# A nanobody at the helix and cysteine loop of a NifU-like protein

The target, a NifU-like protein from the Terrabacteria group, or possibly one domain of it: MRDEARLEQMRSTLAADGYHLSVTENDSGYDVRITADPEACADCLVPKKVLASMLEPILGVGADAIRLTYPSDVEAAETPSA

The starting nanobody (VHH): EVQLVESGGGVVQPGGSLRLSCAASGFTFSWYTMYWYRQAAGIERELIATISINGSTRYVDSVKGRFTISRDNSENTMYLQMNSLRAEDTGLYYCARREWALSPPYYWGQGTLVTVSS

Structure prediction before any mutation:
Amino acid sequence: MRDEARLEQMRSTLAADGYHLSVTENDSGYDVRITADPEACADCLVPKKVLASMLEPILGVGADAIRLTYPSDVEAAETPSA
Amino acid sequence: EVQLVESGGGVVQPGGSLRLSCAASGFTFSWYTMYWYRQAAGIERELIATISINGSTRYVDSVKGRFTISRDNSENTMYLQMNSLRAEDTGLYYCARREWALSPPYYWGQGTLVTVSS
């Protein structure tokens, strides 16, 4: 059972820093994506392990069932350097 | 090194006004939501105002309509305009920044003292 109130609080806090939270349920857990506005810092989010720990009680699953995608992941994936 | 330096505090009469400044250095100011806290004697620091990276503001009820937070990203400075001051506004005023998004506030200034008394 996911805690919608705490999830919306997290979404609102992220929005203040120019980040947008998307949570999608999958077969074995959740896909959690954070995107950044152009003016936001793509690399200023809490480490993924820390965010996964915050999400565990909110989503009701263990961290290994949460796939996190950060803005820096997408930016790095589109960059030729690897 | 991240530094935050508050200024503009002083002694004013009830109903008076003060403008506080928070000068930031050591980081890209425009990337961070900024916060004003205050601390009265004998109580914990309380968040009073927030300004997002796009300039959206939020206030606690006790200061709404009297205080205005603003920022000037070109000057790396945040402000707090305080109008209609009351005795209960007396305290030490801090600006603060989180370490990361979603973290608790980690970087603080030294504070600037506001005393409201007749």

The site combined a target helix bearing M10, T13, L14, A16 and D17 with a loop running from E39 to P47, which included C41 and C44. Target Y19, on a strand, and M54, in another helical stretch, also contributed. In the starting binder, T33 of CDR1 and I53 of CDR2 hydrogen-bonded to the backbone of target A16, and T33 also bonded to target D17. CDR3 reached both the cysteine loop and the helical surface.

All structures and effects on binding described here were computed, and none was measured. Residues are numbered sequentially along each chain, without an antibody numbering scheme. Each variant was compared with the baseline, meaning the best design up to that point.

## Beside the cysteine loop

W100R replaced a CDR3 tryptophan that lay against target C44, L45 and V46. By the model, the variant was more likely to bind, and it became the baseline. The arginine kept those contacts and added hydrogen bonds to the backbone of target D43 and L45, while binder Y32 came into contact with target C44. Arginine probably suited this loop because its aliphatic stem could pack while its guanidinium group donated hydrogen bonds to exposed carbonyls.

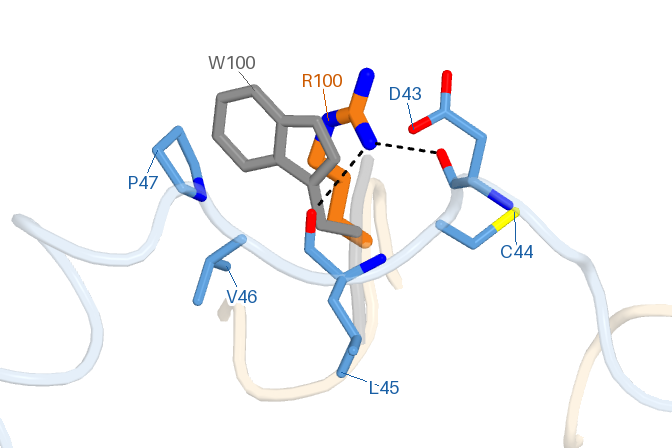
W100R beside target D43, C44, L45, V46 and P47, with the old side chain in gray, the new one in orange and target residues in blue. In every panel, a dashed line is a polar contact in that particular model; only those that persist from model to model count as bonds in the text.

In CDR1, Y32W enlarged the aromatic residue that now touched target C44. Predicted binding became more likely, and the substitution was carried forward with R100. W32 still met target C44, and binder W31 now did too. Binder A101 gained a backbone hydrogen bond to target V46, and binder L102 gained contact with V46 while losing target M10. The larger ring may have helped by settling its neighbours against the loop, since it acquired no new partner itself.

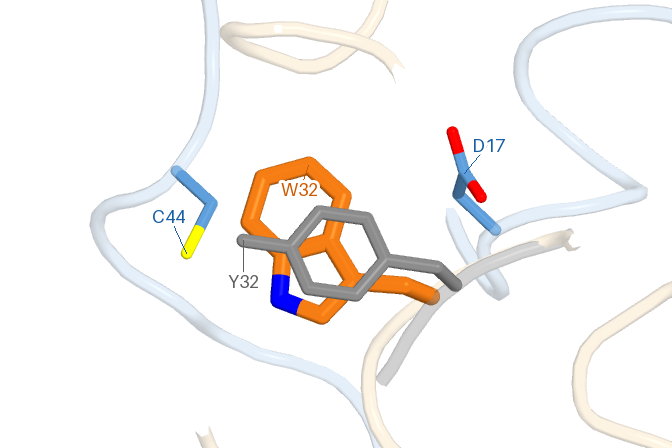
Y32W with target D17 and C44.

## The hydrophobic patch and the margin of CDR2

L102V shortened the CDR3 side chain that rested on target T13, L14, V46 and M54. This variant was far less likely to bind, by the model, and L102 stayed. No reliable arrangement of the complex emerged. Valine is also hydrophobic, but it branches closer to the backbone and probably could not reach across the patch.

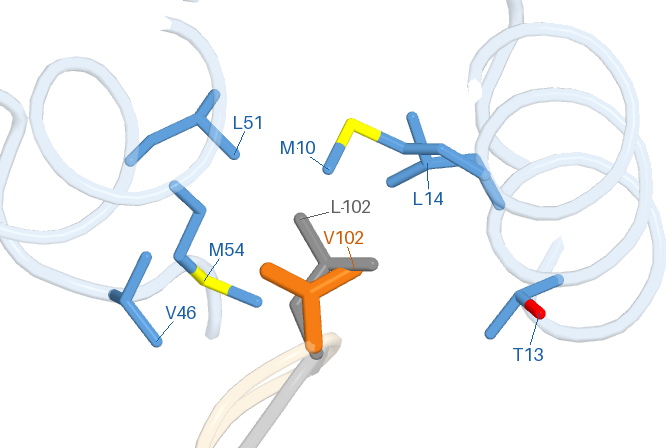
L102V among target M10, T13, L14, V46, L51 and M54.

N54S altered a CDR2 residue that had no consistent contact with the target. The computed likelihood of binding stayed about the same, so the baseline kept N54. Serine found no lasting partner either, which suggested that the interface depended little on either side chain.

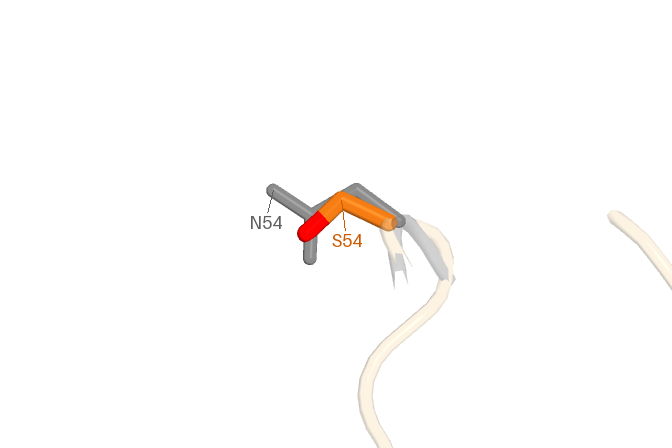
N54S, with no target residue near enough to be drawn.

## Along the loop backbone and the end of the helix

R100D reversed the charge of the CDR3 residue that hydrogen-bonded to the backbone of target D43 and L45 and lay along C44, L45 and V46. The model made binding far less likely, and the substitution was dropped. The nanobody could not be placed with confidence. Aspartate lacks both the packing surface of tryptophan and the hydrogen-bond donors of arginine, and its charge may also have been repelled by target D43.

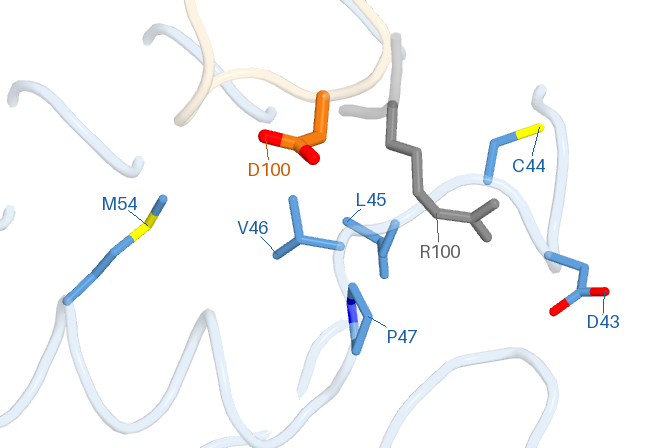
R100D superposed on the baseline pose, with target D43, C44, L45, V46, P47 and M54.

S52T added a methyl group to the CDR2 serine that sat against target A16. Small as the change was, it left the design far less likely to bind in the model, and serine was retained. The prediction gave no dependable contacts. A branched side chain may have crowded the end of the helix, where the adjacent binder I53 made its backbone hydrogen bond.

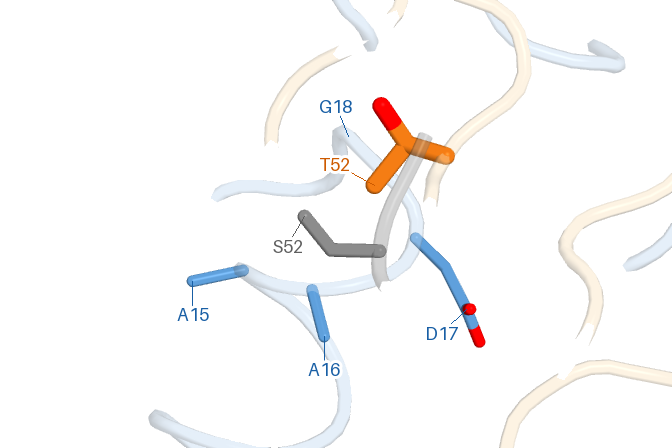
S52T next to target A15, A16, D17 and G18.

S52D put a carboxylate at the same contact with target A16. The predicted chance of binding fell sharply, and the baseline was unchanged. The geometry of the complex was again uncertain. Nearby carbonyls and target D17 could have disfavoured a negative charge, but lack of room was the simpler inference, because it would account for threonine as well.

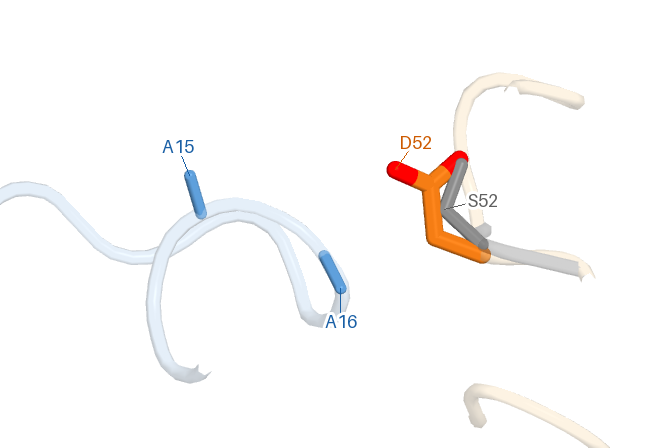
S52D overlaid on the baseline pose, near target A15 and A16.

R98K exchanged one basic residue for another in CDR3, where the arginine only grazed target T13. The lysine variant was judged far less likely to bind and was set aside. It had no well-defined binding mode, and so slight a contact did not explain the loss. Arginine may have supported the shape of CDR3 or complemented the nearby target D17 in a way that lysine could not.

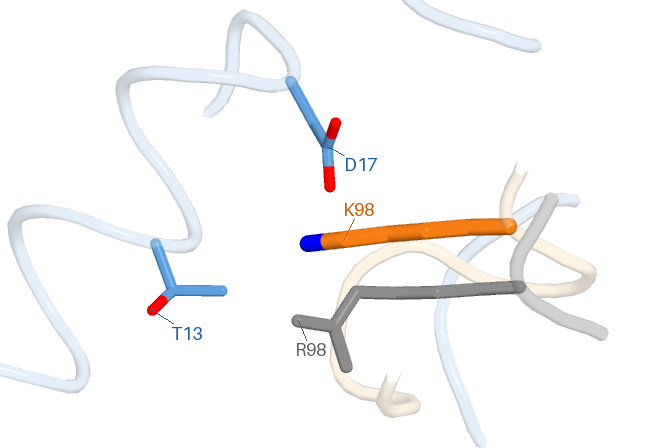
R98K with target T13 and D17.

## The CDR1 aromatics and the tip of CDR3

W31I removed the CDR1 indole that covered target C41 and C44. By the model, binding was much less likely, so W31 remained. No convincing complex was predicted. Isoleucine preserved hydrophobic character but probably lacked the broad, flat face needed to span the cysteines.

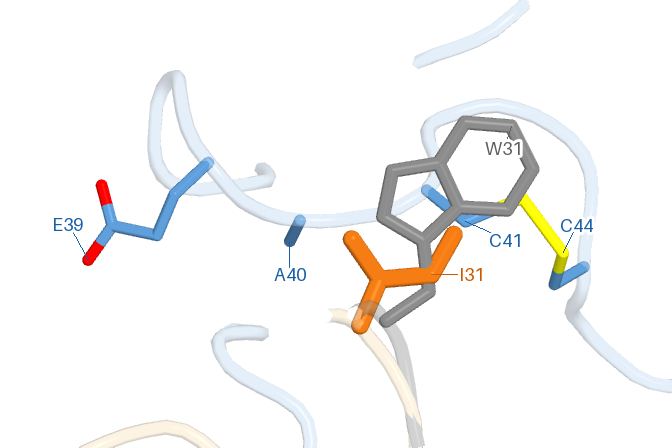
W31I placed on the baseline pose, with target E39, A40, C41 and C44.

A101D introduced a charge at a CDR3 alanine that nestled against target Y19 and L45 and paired its backbone with those of target C44 and V46. The modelled likelihood of binding dropped steeply, and alanine was kept. The variant's position on the target was unresolved. Backbone pairing requires a close approach, so aspartate would probably have been forced into a tight, largely nonpolar space, at a cost in both crowding and lost hydration.

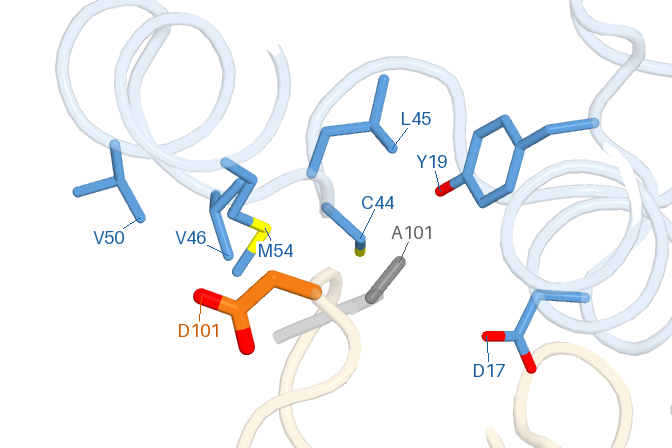
A101D superposed on the baseline pose, among target D17, Y19, C44, L45, V46, V50 and M54.

L102Y set an aromatic ring where the binder's leucine met target T13, L14, V46 and M54. It gave a design far less likely to bind, according to the model, and was not adopted. No trustworthy contacts could be read from the prediction. Taken with the valine variant, this pointed to a patch that selected for shape, with tyrosine probably too bulky or polar and valine too short.

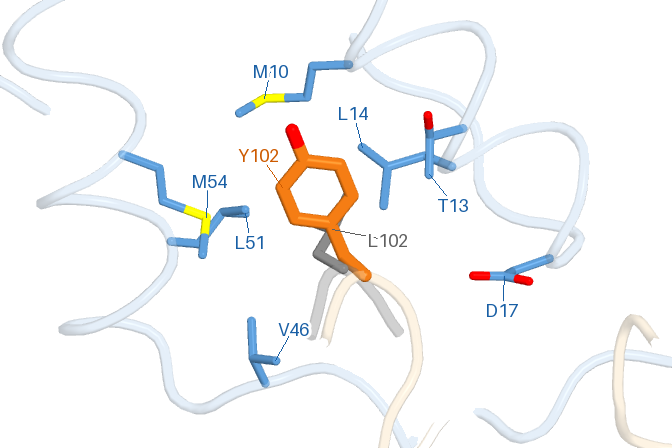
L102Y among target M10, T13, L14, D17, V46, L51 and M54.

W31F placed a smaller aromatic group at the CDR1 contact with target C41 and C44. The model rated this variant much less likely to bind, and the baseline stood. It offered no clear docking geometry. Since neither phenylalanine nor isoleucine could stand in for tryptophan, the full size of the indole appeared to matter, beyond aromatic or hydrophobic character alone.

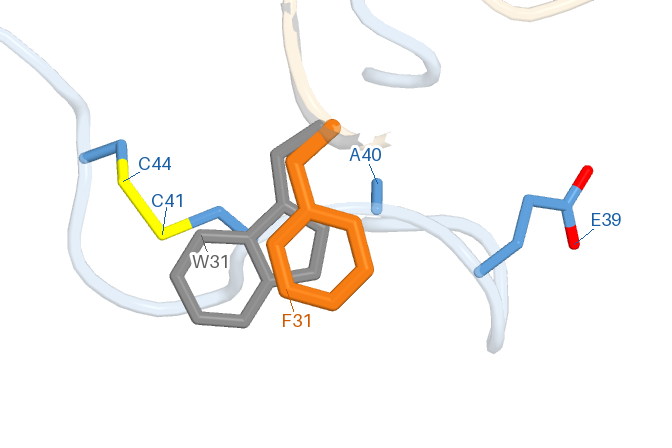
W31F overlaid on the baseline pose, beside target E39, A40, C41 and C44.

W32N exchanged the neighbouring CDR1 tryptophan, which touched target C44, for a small amide. Binding became far less likely in the prediction, and W32 was retained. The model did not settle on a complex. The order of preference, tryptophan over tyrosine over asparagine, followed side-chain size and suggested that a large ring braced this part of the interface.

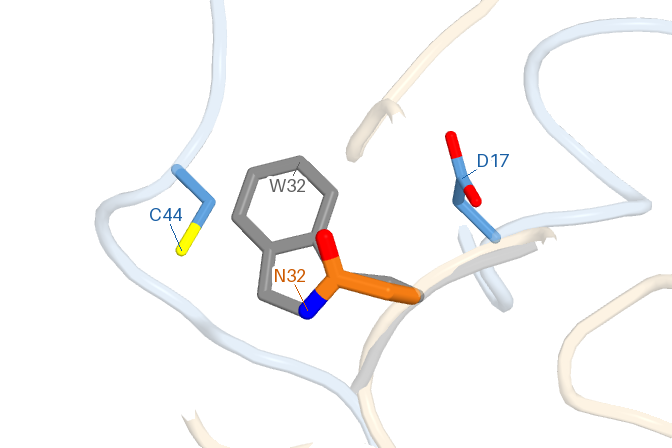
W32N placed on the baseline pose, with target D17 and C44.

## The flanks of CDR3 and the rim of the site

P105I replaced a CDR3 proline that made no persistent contact with the target. The variant was more likely to bind, by the model, and became the baseline, carrying W32 and R100 with it. Isoleucine made no steady contact either, but binder I53 picked up target E39 and binder L102 picked up target M10, contacts also seen in the starting design. The benefit was presumably indirect, perhaps because removing proline's backbone constraint let CDR3 sit differently.

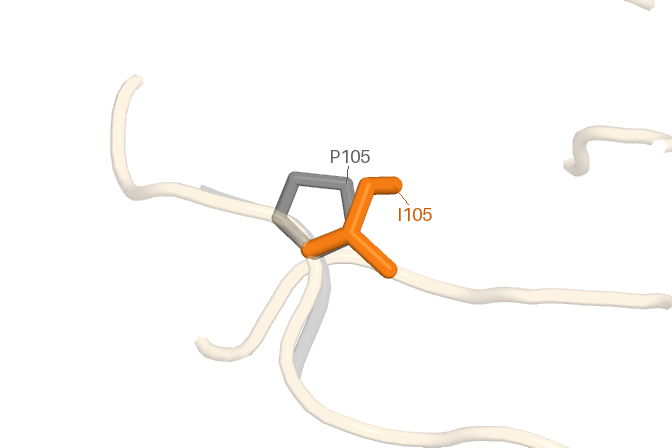
P105I, with no target residue within drawing range.

S103I put a bulky hydrophobe in place of a CDR3 serine that only brushed target V46. The computed chance of binding was much lower, and serine stayed. The complex could not be modelled with confidence, and the marginal contact offered little explanation. A branched side chain may have distorted the turn that presented binder A101 and L102.

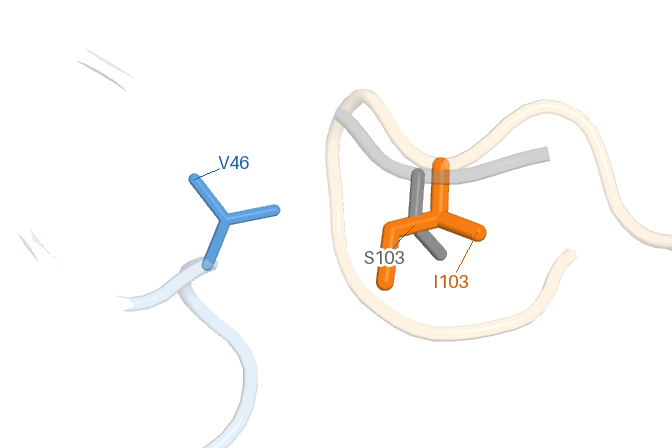
S103I beside target V46.

R100D was then made in the baseline containing I105, where the arginine still bonded to the backbone of target D43 and L45 and lay against C44, L45 and V46. Once more the model found the variant far less likely to bind, and R100 was kept. No credible placement resulted. The change at binder position 105 evidently did not compensate for a short, acidic residue facing this loop.

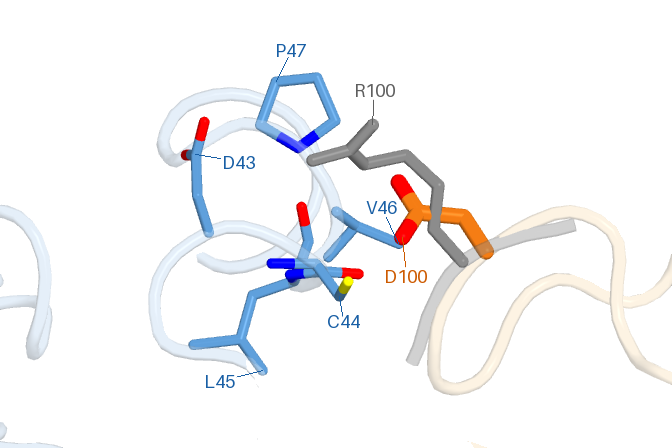
R100D superposed on the pose of the I105 baseline, with target D43, C44, L45, V46 and P47.

R58Y changed a CDR2 arginine that hydrogen-bonded to target S12. By the model, the variant was about as likely to bind as the baseline, which kept R58. Tyrosine formed no stable contact, and binder I53 lost touch with target E39. Both lost interactions seemed dispensable, as often happens at an exposed rim, where water competes for polar groups.

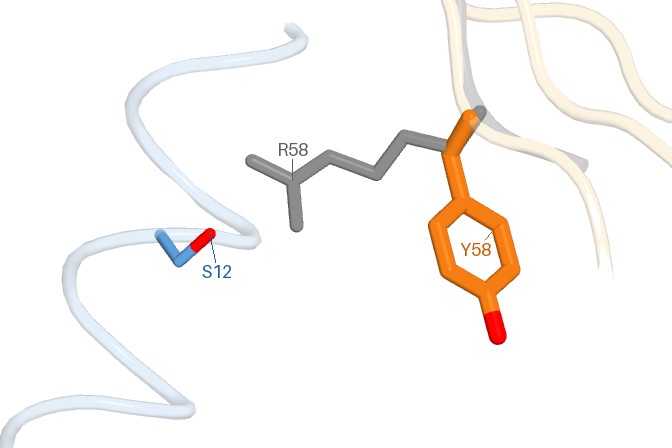
R58Y near target S12.

## The interface as a whole

The highest-ranked design was Y32W/W100R/P105I: EVQLVESGGGVVQPGGSLRLSCAASGFTFSWWTMYWYRQAAGIERELIATISINGSTRYVDSVKGRFTISRDNSENTMYLQMNSLRAEDTGLYYCARRERALSPIYYWGQGTLVTVSS

By the model, it was far more likely to bind than the starting nanobody, and its interface was predicted with confidence.

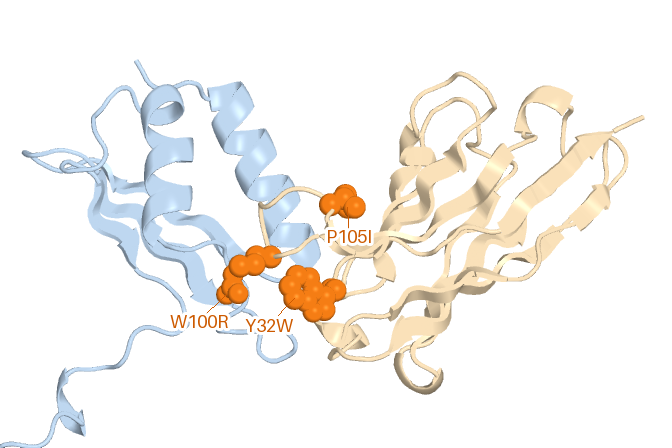
The whole complex, with the target in pale blue, the binder in pale orange and the Y32W/W100R/P105I side chains as orange spheres.

At the target's cysteine loop, the predictions favoured broad packing surfaces and hydrogen bonds to the backbone. That meant tryptophan at binder positions 31 and 32, a long hydrogen-bond donor, arginine, at 100, and a small alanine at 101 where the backbones paired. On the helical surface they favoured leucine at binder position 102 and a compact serine at 52. Binder T33 and I53 held the region around target A16 and D17, although neither was varied.

Away from the main contacts, the predictions preferred binder R98, S103 and I105, possibly for the shape they gave CDR3, and tolerated the substitutions tried at 54 and 58. The changes to avoid, by the model, were aspartate at binder positions 52, 100 or 101, smaller side chains at 31 or 32, added bulk at 52 or 103, and a shorter or bulkier residue at 102. Even exchanges as conservative as S52T, R98K and W31F carried a large predicted cost.